Researcher: How does an antibody grip a surface where arginines, a lysine and glutamates sit among prolines, so that covering nonpolar atoms also risks taking water away from charges? The site is on the doublecortin domain of human oxygen-regulated protein 1.

The target is: RSLVVFRNGDPKTRRAVLLSRRVTQSFEAFLQHLTEVMQRPVVKLYATDGRRVPSLQAVILSSGAVVAAGREPFKPGNYD

The starting Fv is: VH: QVQLQESGPGLVKPSETLSLTCTVSGFSASKLIIHWVRQAPGKGLEWLGVIDPEGYTLYNTPFTSRLTISVDTSKNQFSLKLSSVTAADTAVYYCAREKNVVLDHWGQGTLVTVSS VL: EIVLTQSPDFQSVTPKEKVTITCRASQSVNKFLHWYQQKPDQSPKLLIKHASTLESGIPSRFSGSGSGTDFTLTINSLEAEDAATYYCQQSFSSFLTFGQGTKLEIK

Structure prediction before any mutation:
């Protein structure tokens, strides 16, 4: 299963990420993987509507898209 | 123009809790990402931790059991508490603002000495 | 933990000379490597952000380069006021780290 990951504040920057067992060992490991994929610090995730996505389970139950952020707050945008 | 000013007790006895404030002027503390960094006399910079605008914190691994960082938006202040201090905690303590993944503004620092 | 190693630890230099300071990261930090200047009894001051971008108000004799693991701070034509300790710092990881510092003195 894959996940679309957007950069917070830049809806045109997106990456497809495979949810494999190796990168989903913990939420912390997943954020580290996204940091490497996005080549930018990722410390939290939001849904495309700005709701915080706080766990791997929330990622799995999501609509298949998340917004990756550093420490800055969610920036609204057309994440489609 | 954001300005940051640290203040604290100057002297703290071993085993007690070190308490510092970082007072913000020129901007709302509720919108800032604030890091705490310290520097022992004659030594380099050591990152302690961070608080984001949603109130979430991350602490450097050696400090996870002793460090608390918080914000009081009504006073426009950040606070640092470090429990069970020893002489190794003697340092100048700084608060610094993160913007665009960089620490672009620093307070002037406050020296805390841990001594009996 | 991402370890940043600076070289040299200390350098005594003559005014108007070119000075080069290096910072090596234990793993890639992309361009999220920043340089700070700290004069005696002062707080650190941001000089270079994101490897090569000069902070507003910083003299153009300062420049930065590199990406990944190897980074350089250059001072072209050193001035007496540049005597200070210089630190690199990475923000690629959620846990920030600093280099050990490079102290520049004027002969």
């Amino acid at each position: 299963r894959s996940l679309v990951v957007f950069r917070n504040g830049d809806p045109k920057t997106r990456r497809a990420v495979l949810l494999s067992r190796r990168v989903t060992q913990s939420f912390e490991a997943f954020l580290q993987h996204l940091t490497e994929v996005m080549q930018r610090p990722v410390v939290k995730l939001y849904a495309t509507d700005g709701r915080r996505v706080p766990s791997l389970q929330a990622v799995i139950l999501s609509s298949g898209a998340v917004v990756a952020a550093g420490r800055e707050p969610f920036k609204p945008g057309n994440y489609d | 123009q954001v300005q940051l000013q640290e203040s604290g007790p100057g002297l703290v006895k071993p085993s007690e809790t070190l308490s510092l404030t970082c007072t913000v002027s020129g901007f709302s503390a509720s919108k800032l990402i604030i890091h705490w960094v310290r520097q022992a006399p004659g030594k380099g910079l050591e990152w302690l931790g961070v608080i984001d605008p949603e109130g979430y914190t991350l602490y450097n691994t050696p400090f996870t059991s002793r460090l608390t960082i918080s914000v009081d938006t009504s006073k426009n202040q950040f606070s640092l508490k470090l429990s069970s201090v020893t002489a190794a905690d003697t340092a100048v303590y700084y608060c610094a603002r993160e913007k665009n993944v960089v620490l672009d503004h620093w307070g002037q620092g406050t020296l805390v000495t841990v001594s009996s | 933990e991402i370890v940043l190693t600076q070289s040299p630890d200390f350098q005594s230099v003559t005014p108007k000379e070119k000075v080069t300071i290096t910072c090596r990261a234990s793993q890639s930090v992309n361009k999220f490597l920043h340089w700070y200047q700290q004069k005696p009894d002062q707080s650190p001051k941001l000089l270079i952000k994101h490897a090569s971008t000069l902070e507003s108000g910083i003299p153009s004799r300062f420049s930065g380069s590199g990406s990944g693991t190897d980074f350089t701070l250059t001072i072209n034509s050193l001035e007496a006021e540049d005597a200070a300790t210089y630190y690199c710092q990475q923000s690629f990881s959620s846990f920030l780290t600093f280099g050990q510092g490079t102290k520049l003195e004027i002969k």

Modeller: Every binding verdict here rests on assessing a predicted interface, so structures and outcomes alike are computed, not measured. Numbering is sequential along each chain and follows no antibody scheme. Antibody residues are marked heavy or light, and all others are the target's. Each mutant is built on and compared with the working design, the best so far.

Researcher: Would ordering heavy Y56D give me a better binder?

Modeller: No, the prediction is an equivalent binder, so tyrosine stays. In CDR-H2, the ring lying against R52 gives way to a salt bridge with it, while light N30 loses its hydrogen bond to Q39. The gain and losses may cancel.

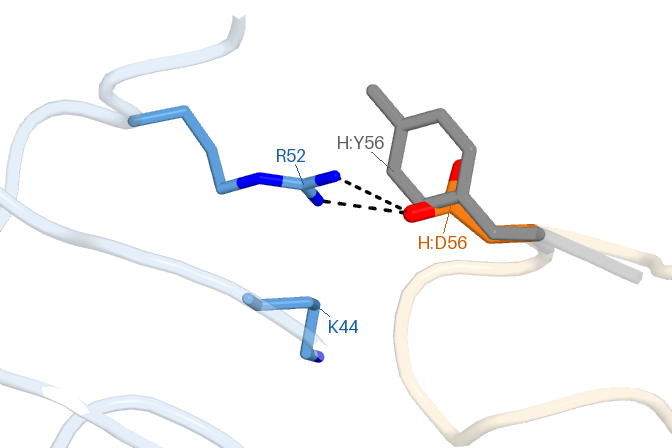
Heavy Y56D near target K44 and R52, with the old side chain gray, the new one orange and target residues blue. Each close-up shows one of several predicted models, with close polar atoms joined by dashes; the text goes by what most predictions agree on, which may be fewer bonds.

Researcher: Could you tell me whether heavy V101Y tends to improve or spoil binding?

Modeller: It improves predicted binding slightly and enters the working design. Both side chains rest against P41 from CDR-H3, and light F92 now also reaches R40. Aromatic faces often pair well with proline rings, which may favor tyrosine.

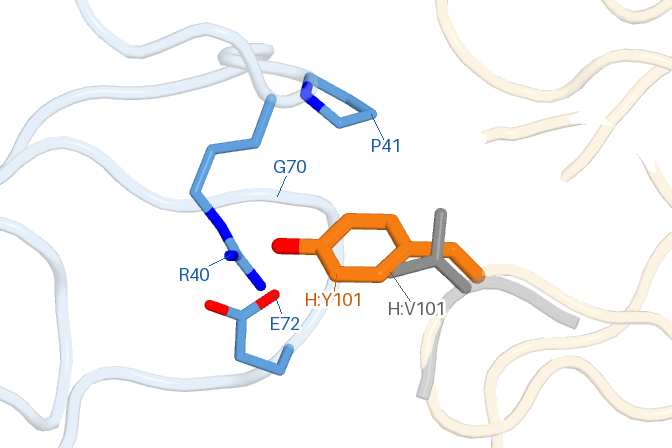
Heavy V101Y near target R40, P41, G70 and E72.

Researcher: Explain what heavy V50W does to binding.

Modeller: It impairs modelled binding, so valine stays. Valine touches R71, and tryptophan adds V43. Heavy H35 and heavy E98 also close against R71, while light S94 trades its backbone hydrogen bond with R71 for a bond to the V42 backbone. Despite the added contacts, the bulk seems to disturb how the arginine sits.

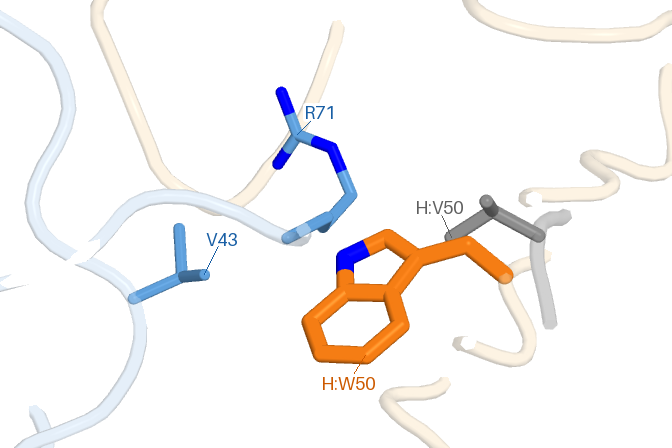
Heavy V50W near target V43 and R71.

Researcher: Does light F92W outperform the working design?

Modeller: Yes, slightly in the prediction, and it is carried forward. Phenylalanine in CDR-L3 covers T35, Q39 and R40, and the larger indole extends to P41. Heavy Y101 also gains a hydrogen bond to the P41 backbone and contact with G70, suggesting that the two aromatics settle around the proline together.

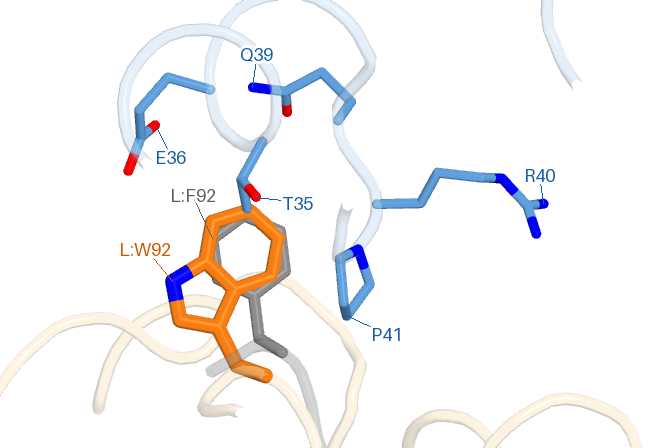
Light F92W near target T35, Q39, R40 and P41.

Researcher: Would light N30Y help or hurt the interaction?

Modeller: It is predicted to hurt, and is dropped. Asparagine in CDR-L1 hydrogen-bonds to Q39, whereas tyrosine leans on Q39 and bonds to E36. Across the interface, heavy D52 loses its salt bridge to K44 and heavy E54 its packing against Y46, which may be the greater cost.

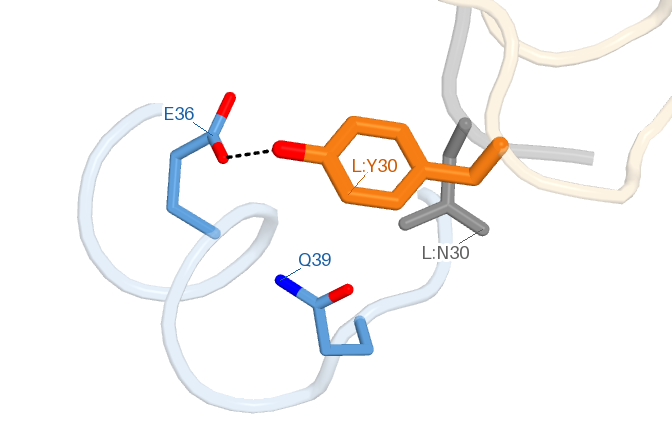
Light N30Y near target E36 and Q39.

Researcher: Is the heavy E54D mutant a weaker or stronger partner?

Modeller: Neither, as modelled, so glutamate stays. Either acid in this CDR-H2 position forms salt bridges with K44 and R52 and a hydrogen bond to Y46. The shorter aspartate gives up packing against Y46, apparently at little cost.

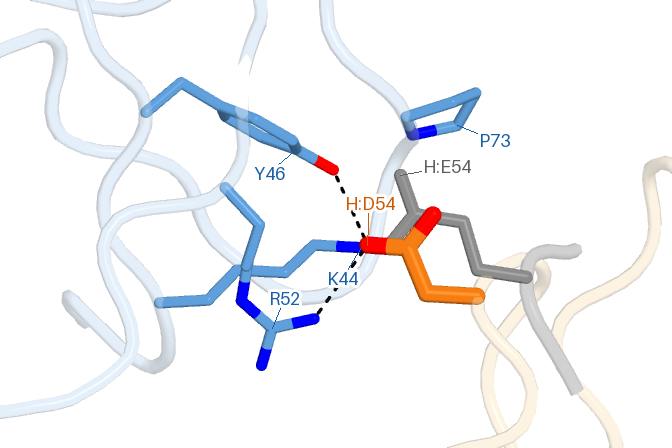
Heavy E54D near target K44, Y46, R52 and P73.

Researcher: Would light N30Q give me a better binder than I have now?

Modeller: No, an equivalent one is expected, and asparagine remains. Glutamine offers the same amide on a longer arm and keeps the hydrogen bond to Q39.

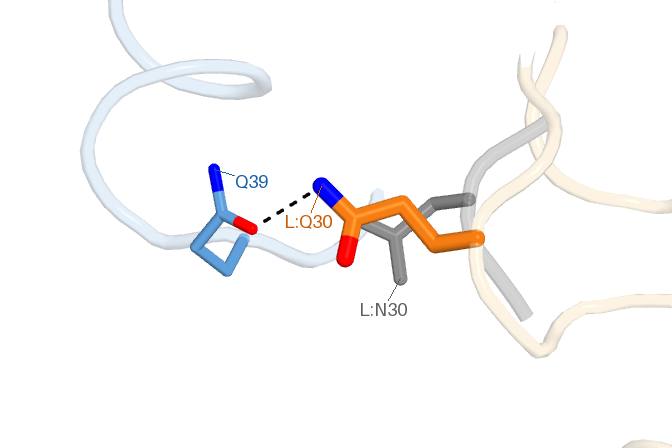
Light N30Q near target Q39.

Researcher: Does heavy Y56D tend to improve or spoil binding in the present working design?

Modeller: It improves computed binding, and is kept. Packing against R52 again becomes a salt bridge, though heavy E98 loses its bridge to R71. This time heavy Y101 and light W92 are present, and light N30 keeps its bond to Q39. The value of this replacement seems to depend on the surrounding interface.

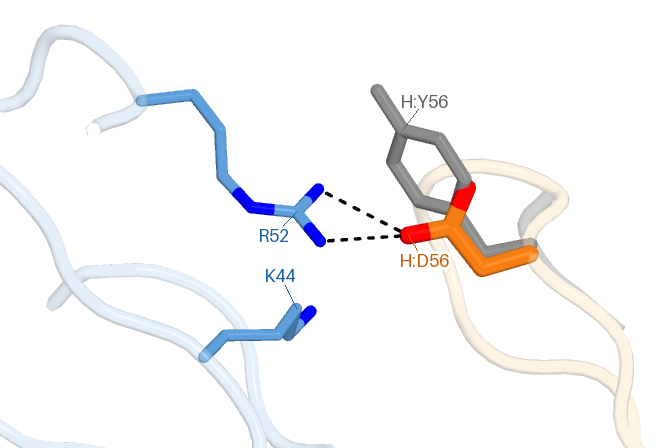
Heavy Y56D near target K44 and R52.

Researcher: Explain what light S91I does to binding.

Modeller: It leaves predicted binding unchanged, so serine stays. Either residue only grazes P41 from CDR-L3, so the added hydrophobic surface probably finds little to cover. A new salt bridge from heavy D52 to R71 brings no evident benefit.

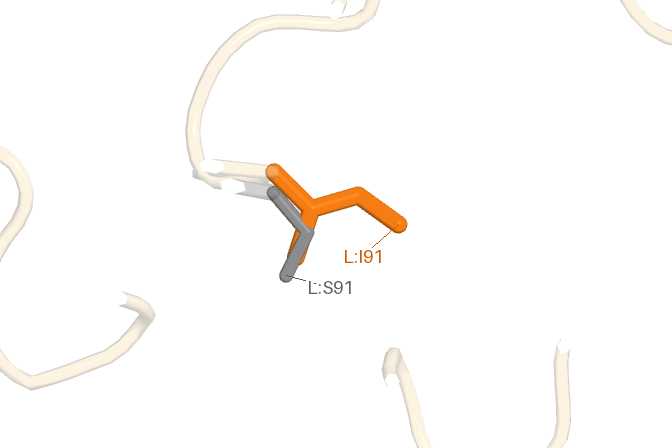
Light S91I, with no target residue close enough to be drawn.

Researcher: Does the light W92F mutant outperform the working design?

Modeller: No, it is predicted to underperform, and tryptophan stays. Phenylalanine holds T35, Q39 and R40 but lets go of P41. Heavy Y101 loses its bond to the P41 backbone and its packing against G70, and heavy I33 parts from E72. The heavy E98 bridge to R71 returns without making up the difference.

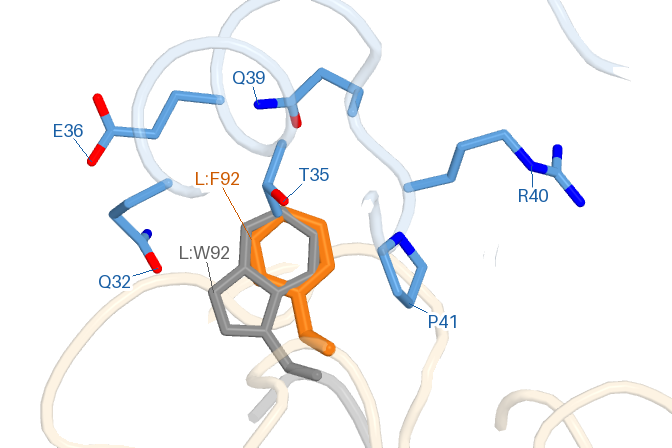
Light W92F near target T35, Q39, R40 and P41.

Researcher: Would heavy P53V help or hurt?

Modeller: It probably hurts, by the prediction, so proline is retained. Proline in CDR-H2 only brushes R71 and P73, while valine sits against P73. Heavy E98 regains its R71 bridge and heavy I33 loses E72. These contacts don't readily explain the result, but proline's rigidity may help position the neighboring acids.

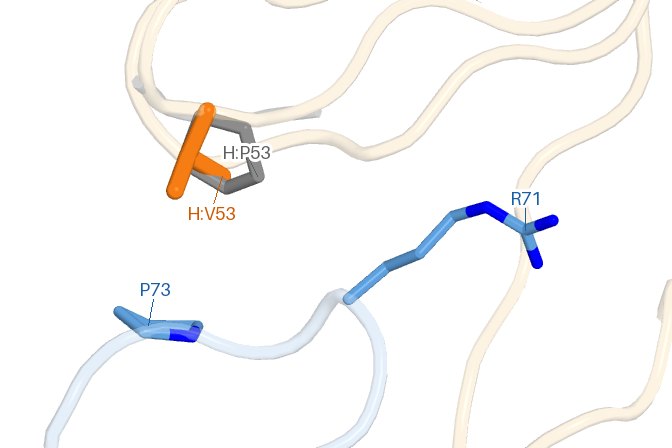
Heavy P53V near target R71 and P73.

Researcher: With heavy D56 in place, is the heavy E54D mutant weaker or stronger?

Modeller: Apparently neither in the model, and glutamate remains. Both salt bridges and the Y46 hydrogen bond survive, while packing shifts from Y46 to K44. Heavy D52 gains packing and a salt bridge with R71, and heavy I33 loses E72. The carboxylate seems to matter more than its reach.

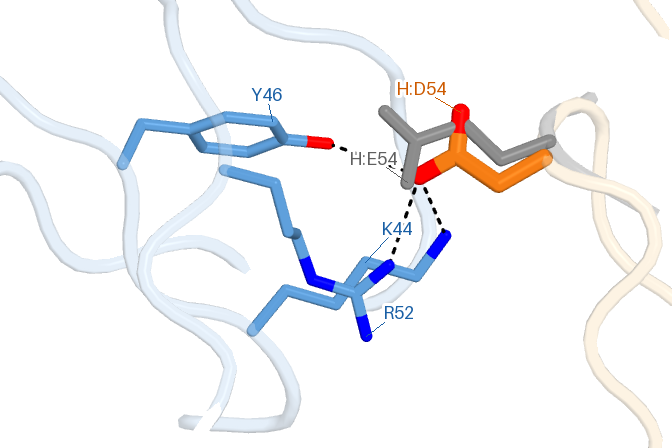
Heavy E54D near target K44, Y46 and R52.

Researcher: Would ordering heavy I33D get me a better binder?

Modeller: No, a far worse one is predicted, so isoleucine stays. From CDR-H1 it lies against R71 and E72. The mutant cannot be placed reliably on the target, so its contacts are unknown. An acid near arginine may look attractive, but this one plausibly removes a nonpolar support and repels E72.

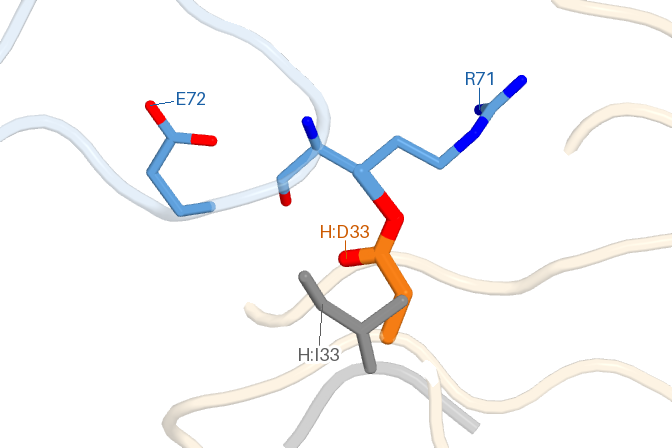
Heavy I33D near target R71 and E72.

Researcher: Can you say whether light F32Y improves or spoils binding?

Modeller: It seems to do neither in the prediction, and is not adopted. Both rings sit against R40 and P41 from CDR-L1, and the hydroxyl adds no bond to the target. Elsewhere, heavy E98 regains R71 and heavy I33 loses E72.

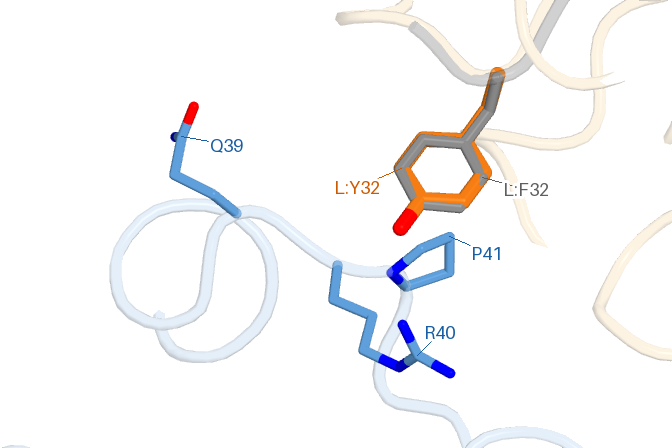
Light F32Y near target Q39, R40 and P41.

Researcher: Explain how light W92D affects binding.

Modeller: It impairs computed binding and is set aside. Where tryptophan spans T35, Q39, R40 and P41, aspartate only skims T35 and P41, and is probably too small and polar to cover the patch. Heavy I33 also loses E72, and new contacts from heavy D56 to K44 and heavy E98 to R71 do not compensate.

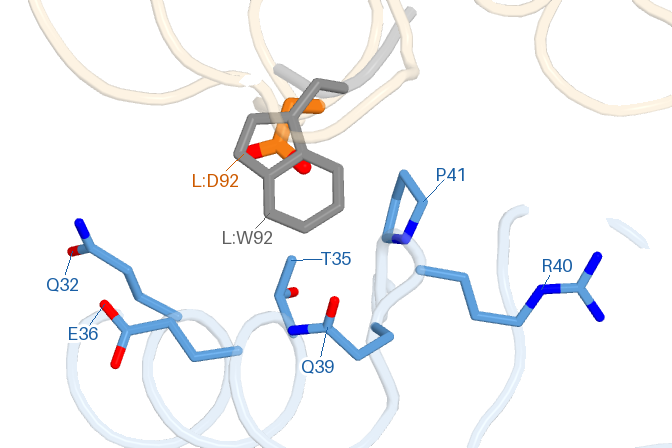
Light W92D near target T35, E36, Q39, R40 and P41.

Researcher: Does light W92M outperform the working design?

Modeller: No, it underperforms as modelled, so tryptophan remains. Methionine reaches Q39, R40 and P41 but misses T35, while heavy D52 gains a bridge to R71 and heavy I33 loses E72. Hydrophobicity alone seems insufficient without the breadth of the indole.

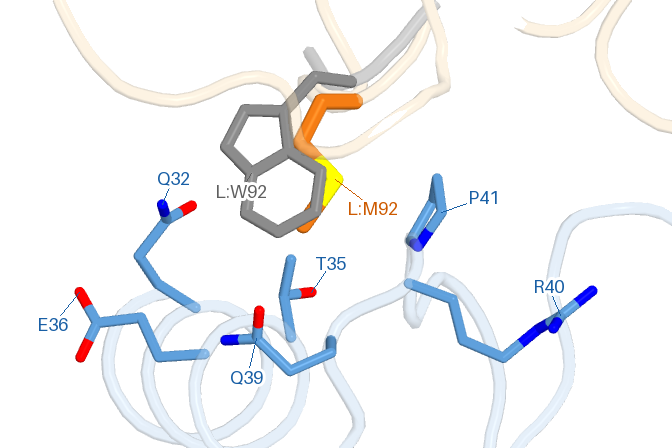
Light W92M near target T35, Q39, R40 and P41.

Researcher: Would heavy D56Q help or hurt the interaction?

Modeller: Neither, really, by the prediction, and aspartate stays. The salt bridge with R52 becomes a hydrogen bond, suggesting that a neutral polar partner serves this arginine about as well as a charged one.

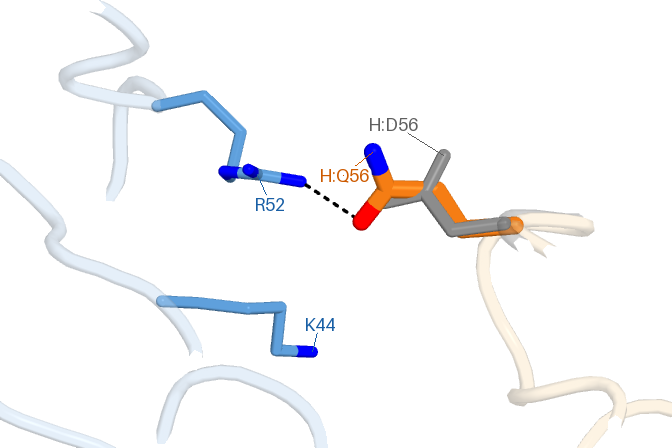
Heavy D56Q near target K44 and R52.

Researcher: Is the heavy E54W mutant a weaker or stronger partner?

Modeller: Far weaker, it appears from the prediction, so glutamate is kept. The acid ties together K44, R52 and Y46, whereas the mutant yields no trustworthy arrangement from which to read contacts. Lost charge and added bulk are both plausible causes.

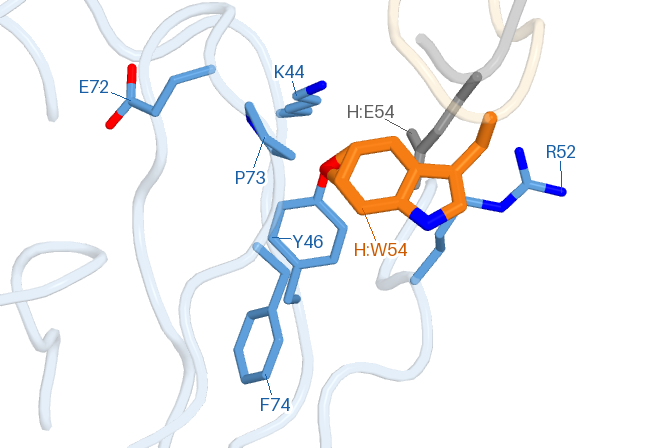
Heavy E54W near target K44, Y46, R52 and P73.

Researcher: Which design comes out best overall?

Modeller: The one carrying heavy Y56D, heavy V101Y and light F92W. Its interface is modelled with confidence, and it is predicted to bind far better than the start.

Its sequence is: VH: QVQLQESGPGLVKPSETLSLTCTVSGFSASKLIIHWVRQAPGKGLEWLGVIDPEGDTLYNTPFTSRLTISVDTSKNQFSLKLSSVTAADTAVYYCAREKNYVLDHWGQGTLVTVSS VL: EIVLTQSPDFQSVTPKEKVTITCRASQSVNKFLHWYQQKPDQSPKLLIKHASTLESGIPSRFSGSGSGTDFTLTINSLEAEDAATYYCQQSWSSFLTFGQGTKLEIK

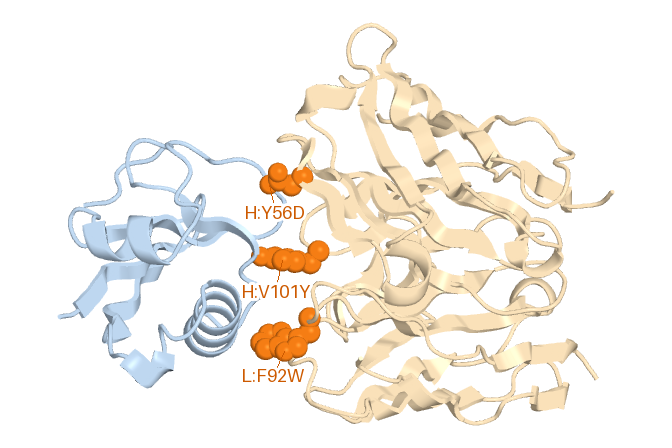
The final complex, with the target pale blue, the binder pale orange and side chains that differ from the start as orange spheres.

Researcher: So what does this target want from a binder?

Modeller: At K44, Y46 and R52, the predictions favor an acidic CDR-H2: heavy D52, either acid at heavy 54, and aspartate or glutamine at heavy 56, probably supported by proline at heavy 53.

Around R40 and P41 they favor aromatics: tryptophan at light 92, tyrosine at heavy 101, and phenylalanine or tyrosine at light 32, with an amide at light 30 to meet Q39. R71 appears best seated against the modest aliphatic side chains of heavy I33 and heavy V50, with a backbone hydrogen bond from light S94. A salt bridge to that arginine looks dispensable.

The predictions argue against aspartate at heavy 33 and tryptophan at heavy 54 above all, and also against tryptophan at heavy 50, tyrosine at light 30 and smaller side chains at light 92.